# A nanobody against a Pantoea VRR-NUC domain-containing protein

The starting design was a 117-residue nanobody that sat against a VRR-NUC domain-containing protein from Pantoea, touching it with all three CDR loops. Every structure and outcome here reflects how a computer model saw the interface, and none was measured in a laboratory.

Target sequence: MEMFRADDDWLKGYVARTGKGKNVLAQRNTKTNILGEIDKAQRASKKEVSPHKRALDALAKDPSLLKGHQEHFEQVRIFWHFEQHHPDIYLRLVATPNGGWRGQKAGGYMKAEGQKKSYPDMSLDMPKGVYHGMRIELKYGSNGLDEGQVRYLRQLREDGYHSVHCVGMTEAIEAIMAYWYLQPGQLLPPRERDLKWAA

Starting nanobody: QVQLQESGGGLVEAGGSLRLSCLGSGLAYILLKYGWFRQAPGKEREFVASISLVFNSTNYADSVKGRFTISRDNAKNTVYLQMSSLKPEDTAVYYCAGRRLRGGWVWGQGTQVTVSS

Computed backbone of the complex, before any changes:
Amino acid sequence: MEMFRADDDWLKGYVARTGKGKNVLAQRNTKTNILGEIDKAQRASKKEVSPHKRALDALAKDPSLLKGHQEHFEQVRIFWHFEQHHPDIYLRLVATPNGGWRGQKAGGYMKAEGQKKSYPDMSLDMPKGVYHGMRIELKYGSNGLDEGQVRYLRQLREDGYHSVHCVGMTEAIEAIMAYWYLQPGQLLPPRERDLKWAA
Amino acid sequence: QVQLQESGGGLVEAGGSLRLSCLGSGLAYILLKYGWFRQAPGKEREFVASISLVFNSTNYADSVKGRFTISRDNAKNTVYLQMSSLKPEDTAVYYCAGRRLRGGWVWGQGTQVTVSS
Repeated sequence: MEMFRADDDWLKGYVARTGKGKNVLAQRNTKTNILGEIDKAQRASKKEVSPHKRALDALAKDPSLLKGHQEHFEQVRIFWHFEQHHPDIYLRLVATPNGGWRGQKAGGYMKAEGQKKSYPDMSLDMPKGVYHGMRIELKYGSNGLDEGQVRYLRQLREDGYHSVHCVGMTEAIEAIMAYWYLQPGQLLPPRERDLKWAA
Repeated sequence: QVQLQESGGGLVEAGGSLRLSCLGSGLAYILLKYGWFRQAPGKEREFVASISLVFNSTNYADSVKGRFTISRDNAKNTVYLQMSSLKPEDTAVYYCAGRRLRGGWVWGQGTQVTVSS
């Protein structure tokens, strides 16, 4: 009997394909000439490379980038999955801004603009079922929620959102897909992981 | 609390067509992969077709490629198997199955398809 394997086969294929990215360190080739310009023009006529794919290609080339950044790459994988397979979800799935590309000074700048510590990592801005939208706190490994994260997740539930705590890419994708297919008036069953913090 | 119910089976002449339906009820909307399987008398149950909501993709057994099409109507929570160019060897009980990303299969009770020559 042909087995319906868990989507672990998808993940393995995903990692394998992103490991075939071009060597961007060839940037040390600084010669600018007519042949190089022609090659660049030919590549520009192709589809623009996804920022999520680019990040995963870099990880495949240099696995040491994963150290200390497991949650980051799980989130990158989530966004690339939806960009590839569900453009409608991808359009509405938004990461919460943080100061990752700026130093400590940029953190103060973002807080002045309203950035909130402990706010969930991702928002899905489409009403489904009885909910106004989805809010997702993503963790990796055995990391748990802190008090501020729990407070926000609870407040969002009181406000009519489906807020969830997910550990790893597979769990987050499952939760998002279950939400996405809700019909008007339907509720999601309690997730075991959320029983610890949700009323 | 998750139930799948097949319908649309019957008797059809070779070369004919049938559309099977698989209606999900209860919490069936949490299932993210669906499949059709079939079992002929005296044979083992075999894979026919699948649709993954996670990957937005379909897969088919070689024996039915080009003749069968799996699809889903999200609003009706119904999975279909459109069968065309039917052959006597397609005669079997057809089962719908569904699963979450992790965990076992939920099975329907089956619908008989008989293709006469």

Residues are numbered sequentially along each chain, not by an antibody scheme. CDR1 lay along the target's helix from Glu174 to Tyr181 and the following loop, out to Pro189. CDR2 hydrogen-bonded to the target's His81, His85 and His86, while CDR3 met its Thr170 and Glu174. The binder's framework residue Asn74 also reached target Tyr181 and Gln183.

Each candidate was built on the best design so far, called the template, and compared with it.

## CDR2 and the CDR3 salt bridge

The first candidate had lysine in place of Phe55, which had rested against the target's Trp10, His81 and His85 and hydrogen-bonded to His85 through its backbone. The predicted consequence was weaker binding. The model found no convincing placement for the binder, perhaps because a flexible, charged chain was a poor substitute for a flat ring among aromatic neighbours.

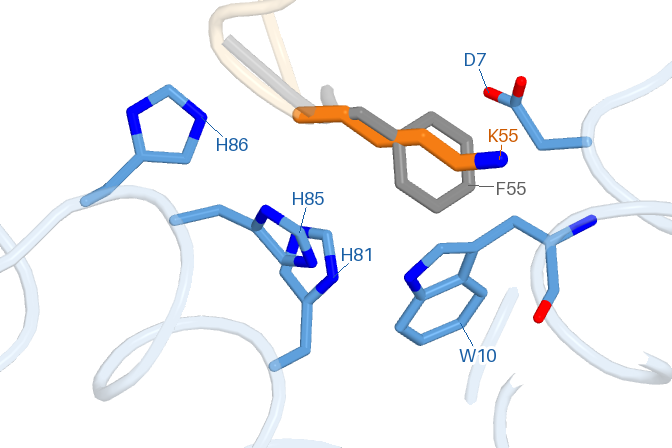
Lysine in place of Phe55, overlaid on the template's pose near Trp10, His81 and His85, with the old side chain gray, the new one orange and target residues blue. In every panel, a dashed line is a polar contact in that particular model; the description keeps to bonds found in a majority of the models.

Next came valine in place of Thr58, a CDR2 residue without lasting contact with the target. This made predicted binding essentially no different. Valine stayed out of the interface too, so exchanging a hydroxyl for a methyl group apparently mattered little.

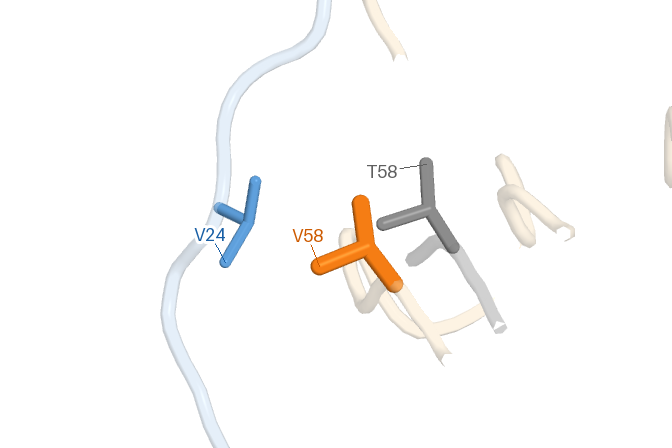
Valine in place of Thr58, with target Val24.

Serine in place of Leu53 altered a residue that lay against the target's Tyr181 and made a backbone hydrogen bond to its His86. The binder was now expected to bind less readily. Its position became uncertain, plausibly because the small, polar serine could not cover the tyrosine ring as leucine had.

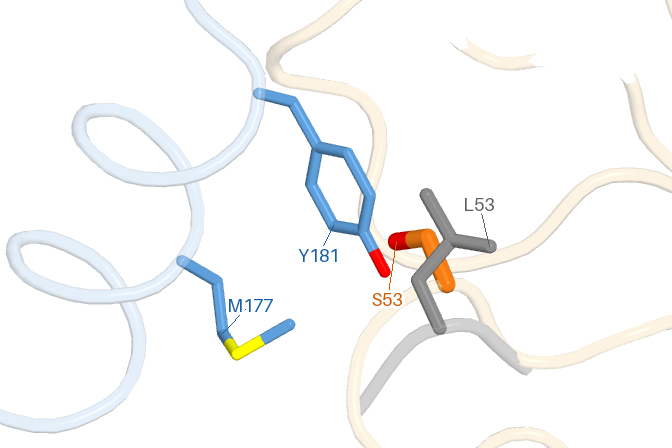
Serine in place of Leu53, overlaid on the template's pose near target Met177 and Tyr181.

Histidine in place of Arg100 changed the CDR3 residue that formed a salt bridge with the target's Glu174. In the computational screen, it was predicted to leave binding about unchanged. Histidine made no steady contact, and the binder shifted. Its Leu32 traded target Glu174 for Ala178 and its Val54 reached Glu174, while Leu27 left target Pro189 and Leu53 lost its hydrogen bond. The new contacts may have offset the losses. The starting design remained the template.

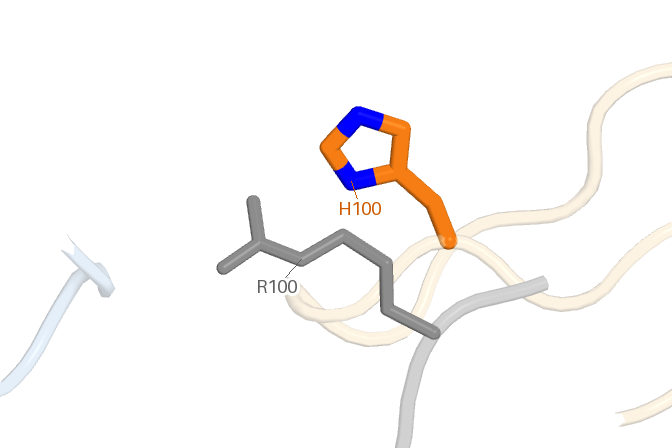
Histidine in place of Arg100, with the old binder overlaid on the new pose and no target residue close enough to draw.

## CDR1 and the residues around the target helix

Another candidate carried methionine in place of Tyr29. The tyrosine had touched the target's Leu182, Gln186 and Leu188 and hydrogen-bonded to the backbone of its Leu187. With methionine present, the binder's hold was predicted to tighten, and this became the template. The hydrogen bond disappeared, but the binder shifted so that methionine added target Ala178 and Tyr181 to the other three contacts, and binder Leu32 also reached Tyr181. A flexible, nonpolar chain probably fitted between helix and loop better than a rigid ring.

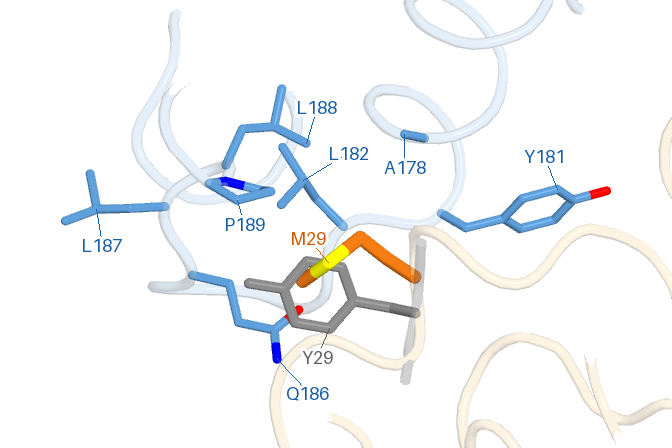
Methionine in place of Tyr29, with target Ala178, Tyr181, Leu182, Gln186 and Leu188.

Serine in place of Leu53 was then tried on this template, where leucine still met the target's Tyr181 and His86. Of the two, the template was predicted to be much the better binder. Again no reliable pose emerged, consistent with a need for nonpolar bulk beside the tyrosine.

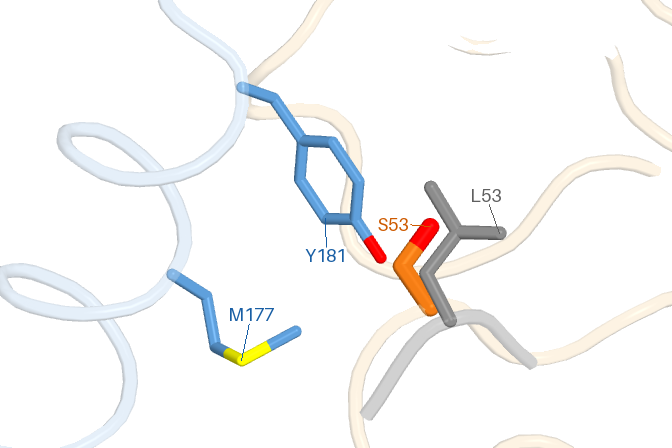
Serine in place of Leu53, overlaid on the Met29 template's pose near target Met177 and Tyr181.

Glutamine in place of Arg102 changed a CDR3 residue then leaning on the target's Thr170. The computed consequence was greatly weakened binding. The model could not place the binder with confidence, and that modest contact did not readily explain so large a loss.

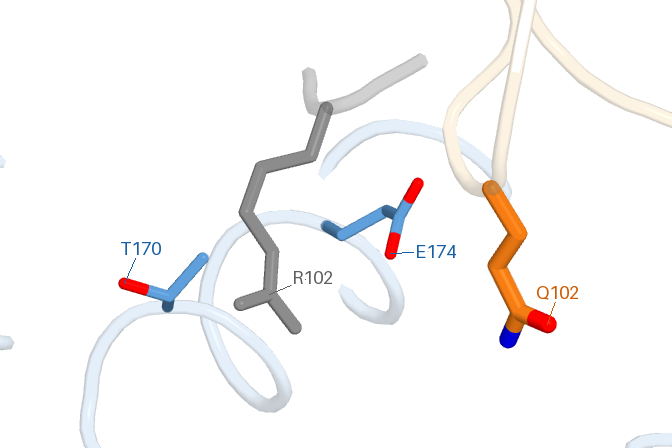
Glutamine in place of Arg102, overlaid on the template's pose near target Thr170 and Glu174.

Phenylalanine in place of Leu32 enlarged a side chain set against Glu174, Met177 and Tyr181 on the target helix. It made predicted binding much weaker. No dependable pose remained, suggesting that the ring did not fit a space suited to leucine.

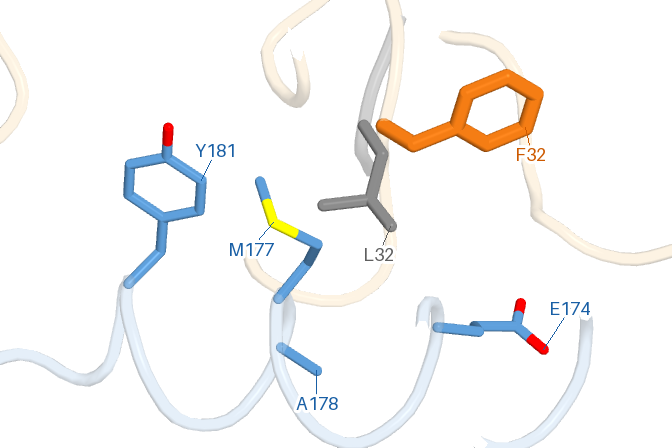
Phenylalanine in place of Leu32, overlaid on the template's pose near target Glu174, Met177, Ala178 and Tyr181.

Tyrosine in place of Leu27 enlarged a CDR1 residue that had touched only the target's Pro189. The binder was now expected to bind more readily, and the replacement was carried forward. Tyrosine kept Pro189 and added target Leu188. Aromatic rings often stack well on proline, and the broader side chain probably covered more of this nonpolar loop.

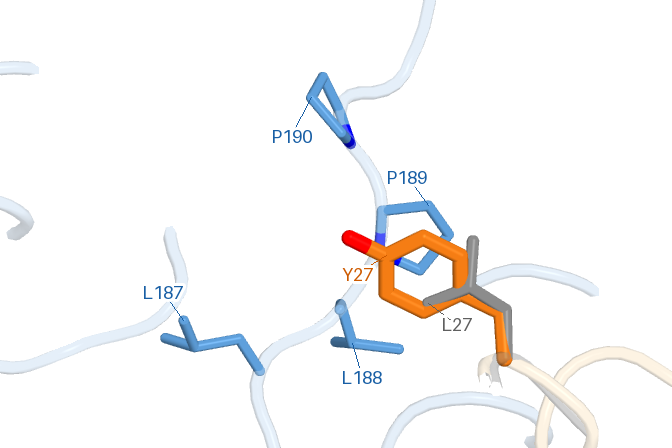
Tyrosine in place of Leu27, with the old binder overlaid on the new pose near target Leu188 and Pro189.

## CDR3 and the margins of the interface

One candidate combined serine in place of Arg102 with proline in place of Gly104. In this template the arginine formed a salt bridge with the target's Glu174, while the glycine had no steady contact. The screen predicted that the pair would strengthen binding, and both entered the template. Neither new residue held a contact with the target. Proline restricts the backbone and may have steadied CDR3, but the gain could not be assigned to either replacement alone.

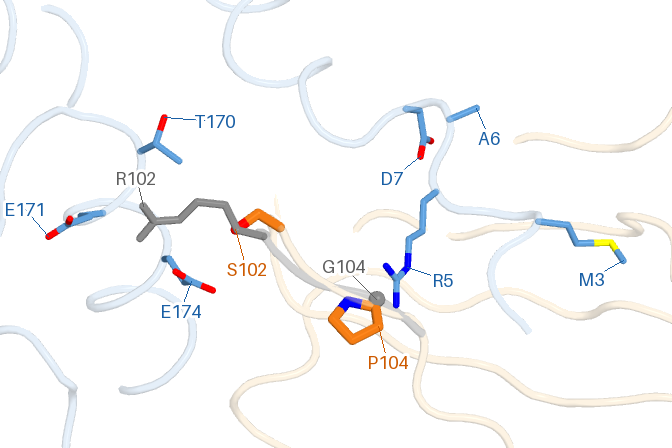
Serine in place of Arg102 and proline in place of Gly104, with target residues including Arg5, Thr170 and Glu174.

Valine in place of Thr58 was revisited, with the threonine still outside the interface. With valine present, the modelled hold stayed about the same. It again made no lasting contact and was not kept.

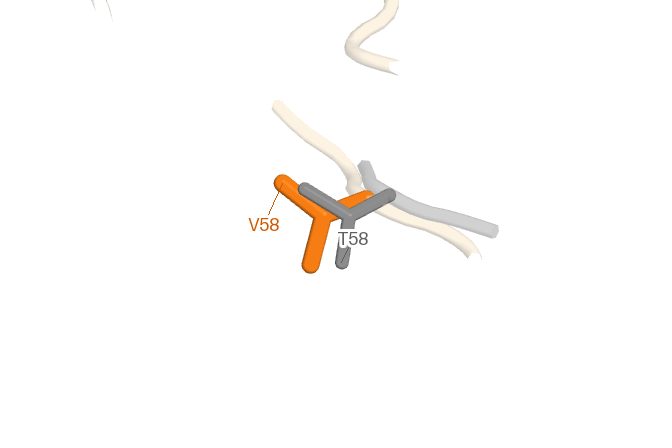
Valine in place of Thr58, with no target residue near enough to draw.

Threonine in place of Gly26 added a side chain where CDR1 only grazed the target's Gln186. Of the two designs, the template was the better predicted binder. Threonine found no steady partner, and binder Met29 lost target Leu182, although Leu101 gained target Thr170. A branched residue may have disturbed a loop shape that glycine allowed.

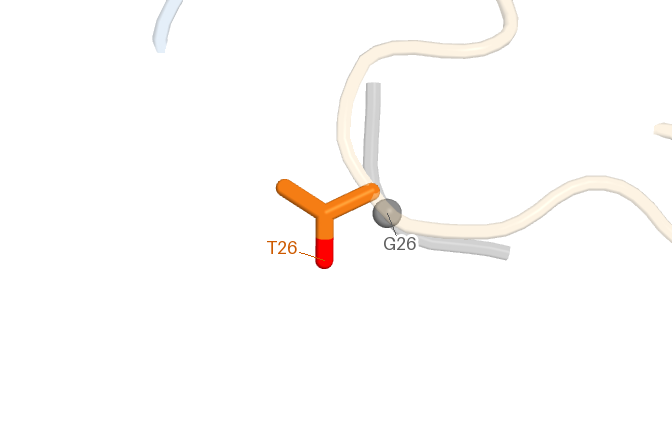
Threonine in place of Gly26, with no target residue in drawing range.

## The aromatic patch and the helix face

Aspartate in place of Leu53 was paired with alanine in place of Val54. Both original residues made backbone hydrogen bonds to the target's His86; the leucine also touched its Tyr181, and the valine also bonded to its His81. The predicted consequence was far weaker binding. Yet all those contacts persisted, and binder Leu101 gained target Thr170, Ile173 and a backbone hydrogen bond to Glu174. Partly burying a charge beside Tyr181 may have been costly, in keeping with the serine results, but alanine's share was unknown.

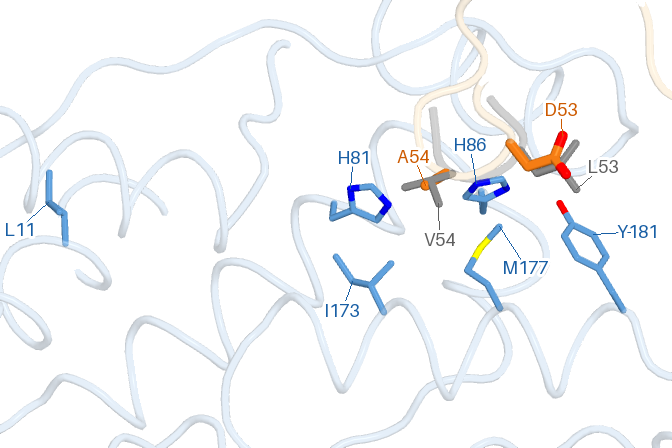
Aspartate in place of Leu53 and alanine in place of Val54, with target His81, His86, Met177 and Tyr181.

Tyrosine in place of Met29 restored the original residue where methionine touched the target's Tyr181, Leu182, Gln186 and Leu188. It made computed binding much weaker. Tyrosine retained those neighbours and regained the hydrogen bond to target Leu187, but binder Tyr27 lost target Leu188. The two rings may have competed for the same stretch of loop, a cost the hydrogen bond apparently did not repay.

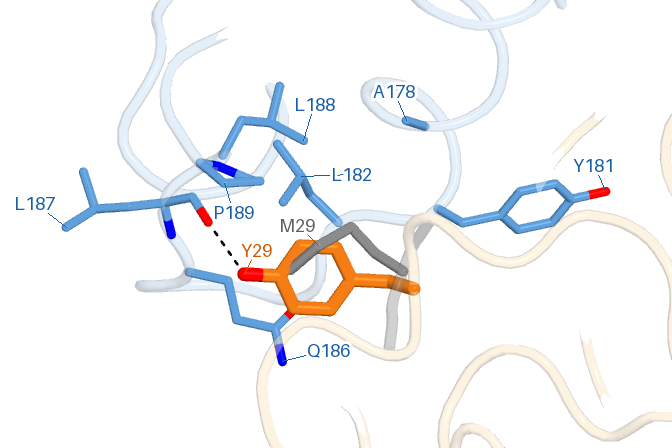
Tyrosine in place of Met29, with target Tyr181, Leu182, Gln186, Leu187 and Leu188.

Isoleucine in place of Arg100 changed a side chain that both lay against the target's Glu174 and paired with its charge. The binder was now expected to bind far less readily, and its pose was unresolved. A branched hydrocarbon probably suited the acidic neighbour poorly. Histidine's earlier tolerance might have reflected its polarity, or that template still having Arg102 nearby.

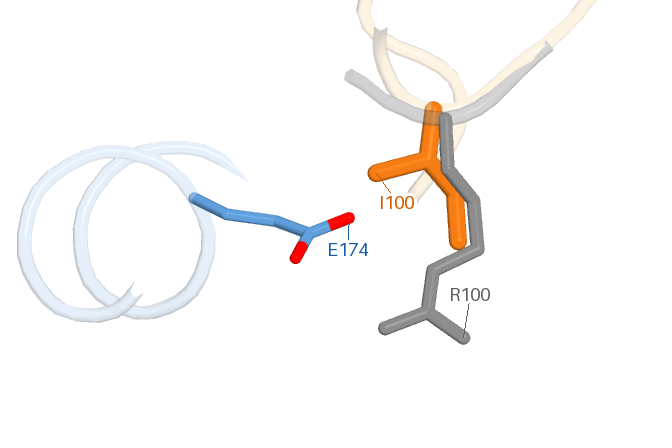
Isoleucine in place of Arg100, overlaid on the template's pose near target Glu174.

Glutamate in place of Pro104 altered a CDR3 residue with no steady target contact. The screen predicted that it would weaken binding sharply. Glutamate made no lasting contact either, but the binder shifted. Lost backbone restraint or the added negative charge could have been responsible; direct contacts offered no explanation.

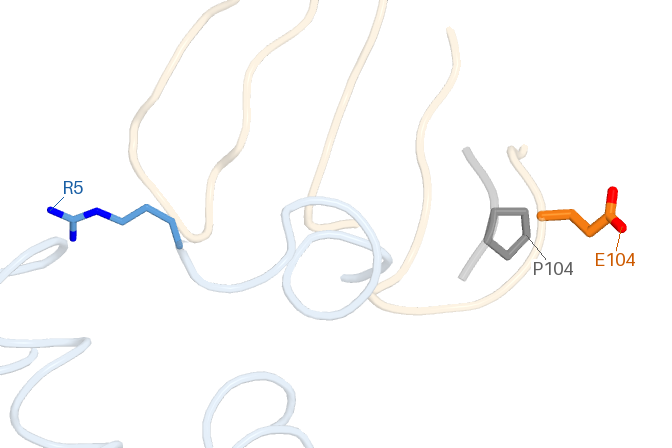
Glutamate in place of Pro104, with target Arg5.

Isoleucine in place of Leu32 kept the size but moved the branch point of the side chain facing the target's Glu174, Met177 and Tyr181. With it present, the hold was predicted to loosen. Isoleucine only brushed Met177. Together with the phenylalanine result, this suggested that shape mattered here beyond hydrophobicity.

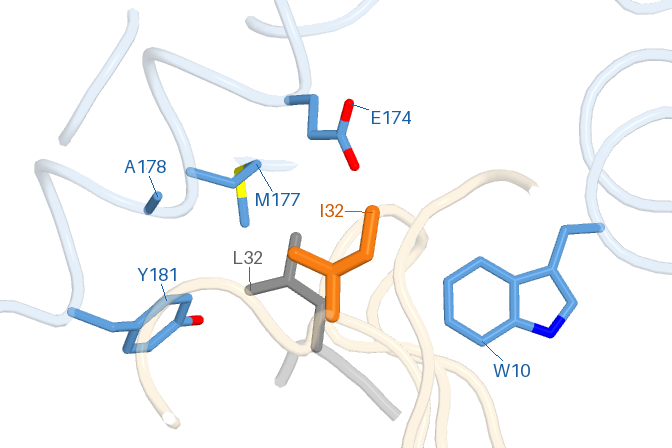
Isoleucine in place of Leu32, with target Glu174, Met177 and Tyr181.

A further candidate had isoleucine in place of both Val54, whose backbone bonded to the target's His81 and His86, and Leu101, which touched its Glu174. Neither candidate nor template was clearly the better predicted binder, so the template stayed. The original contacts at both positions survived, both isoleucines reached target Trp10, and Ile101 added target Thr170. Binder Phe55, however, lost its backbone hydrogen bond to target His85, which may have cancelled the extra packing.

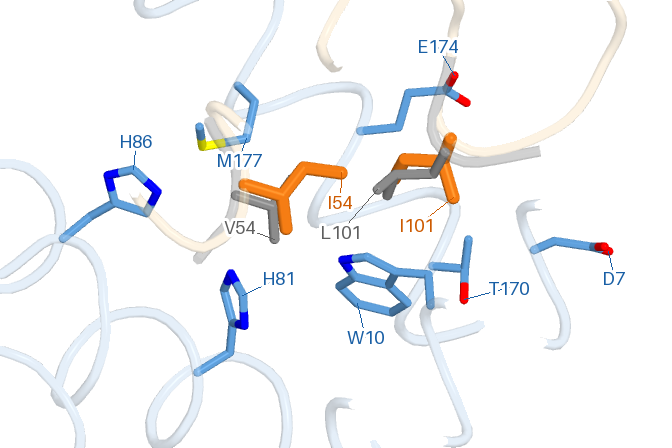
Isoleucine in place of both Val54 and Leu101, with target Trp10, His81, His86, Thr170 and Glu174.

## The resulting interface

The best design overall carried Tyr27, Met29, Ser102 and Pro104. It was predicted to bind far better than the starting design, although confidence in its modelled interface was only moderate.

Final nanobody: QVQLQESGGGLVEAGGSLRLSCLGSGYAMILLKYGWFRQAPGKEREFVASISLVFNSTNYADSVKGRFTISRDNAKNTVYLQMSSLKPEDTAVYYCAGRRLSGPWVWGQGTQVTVSS

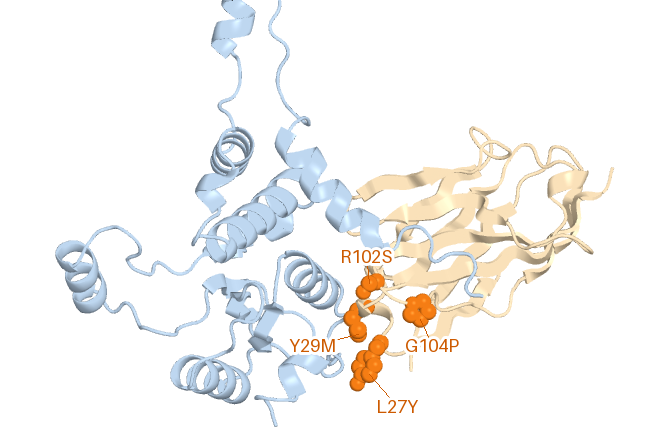
The whole final complex, with the target pale blue, the binder pale orange and side chains that differ from the start as orange spheres.

The predictions favored well-fitted nonpolar side chains along the target's helix and following loop: tyrosine at binder position 27 over Leu188 and Pro189, flexible methionine at 29 between Tyr181 and Leu188, and leucines at 32 and 53 against Tyr181. In CDR2 they favored phenylalanine at 55 among the target's Trp10, Tyr14, His81 and His85, with hydrogen bonds from binder residues 53 to 56 to the histidines. In CDR3 they favored keeping Arg100 opposite target Glu174, along with Ser102 and Pro104 as a pair.

They argued against tyrosine at binder position 29, phenylalanine or isoleucine at 32, small polar residues at 53, lysine at 55, isoleucine at 100 and glutamine at 102. Threonine at 26 and glutamate at 104 were also disfavored, even though those positions had little or no contact with the target.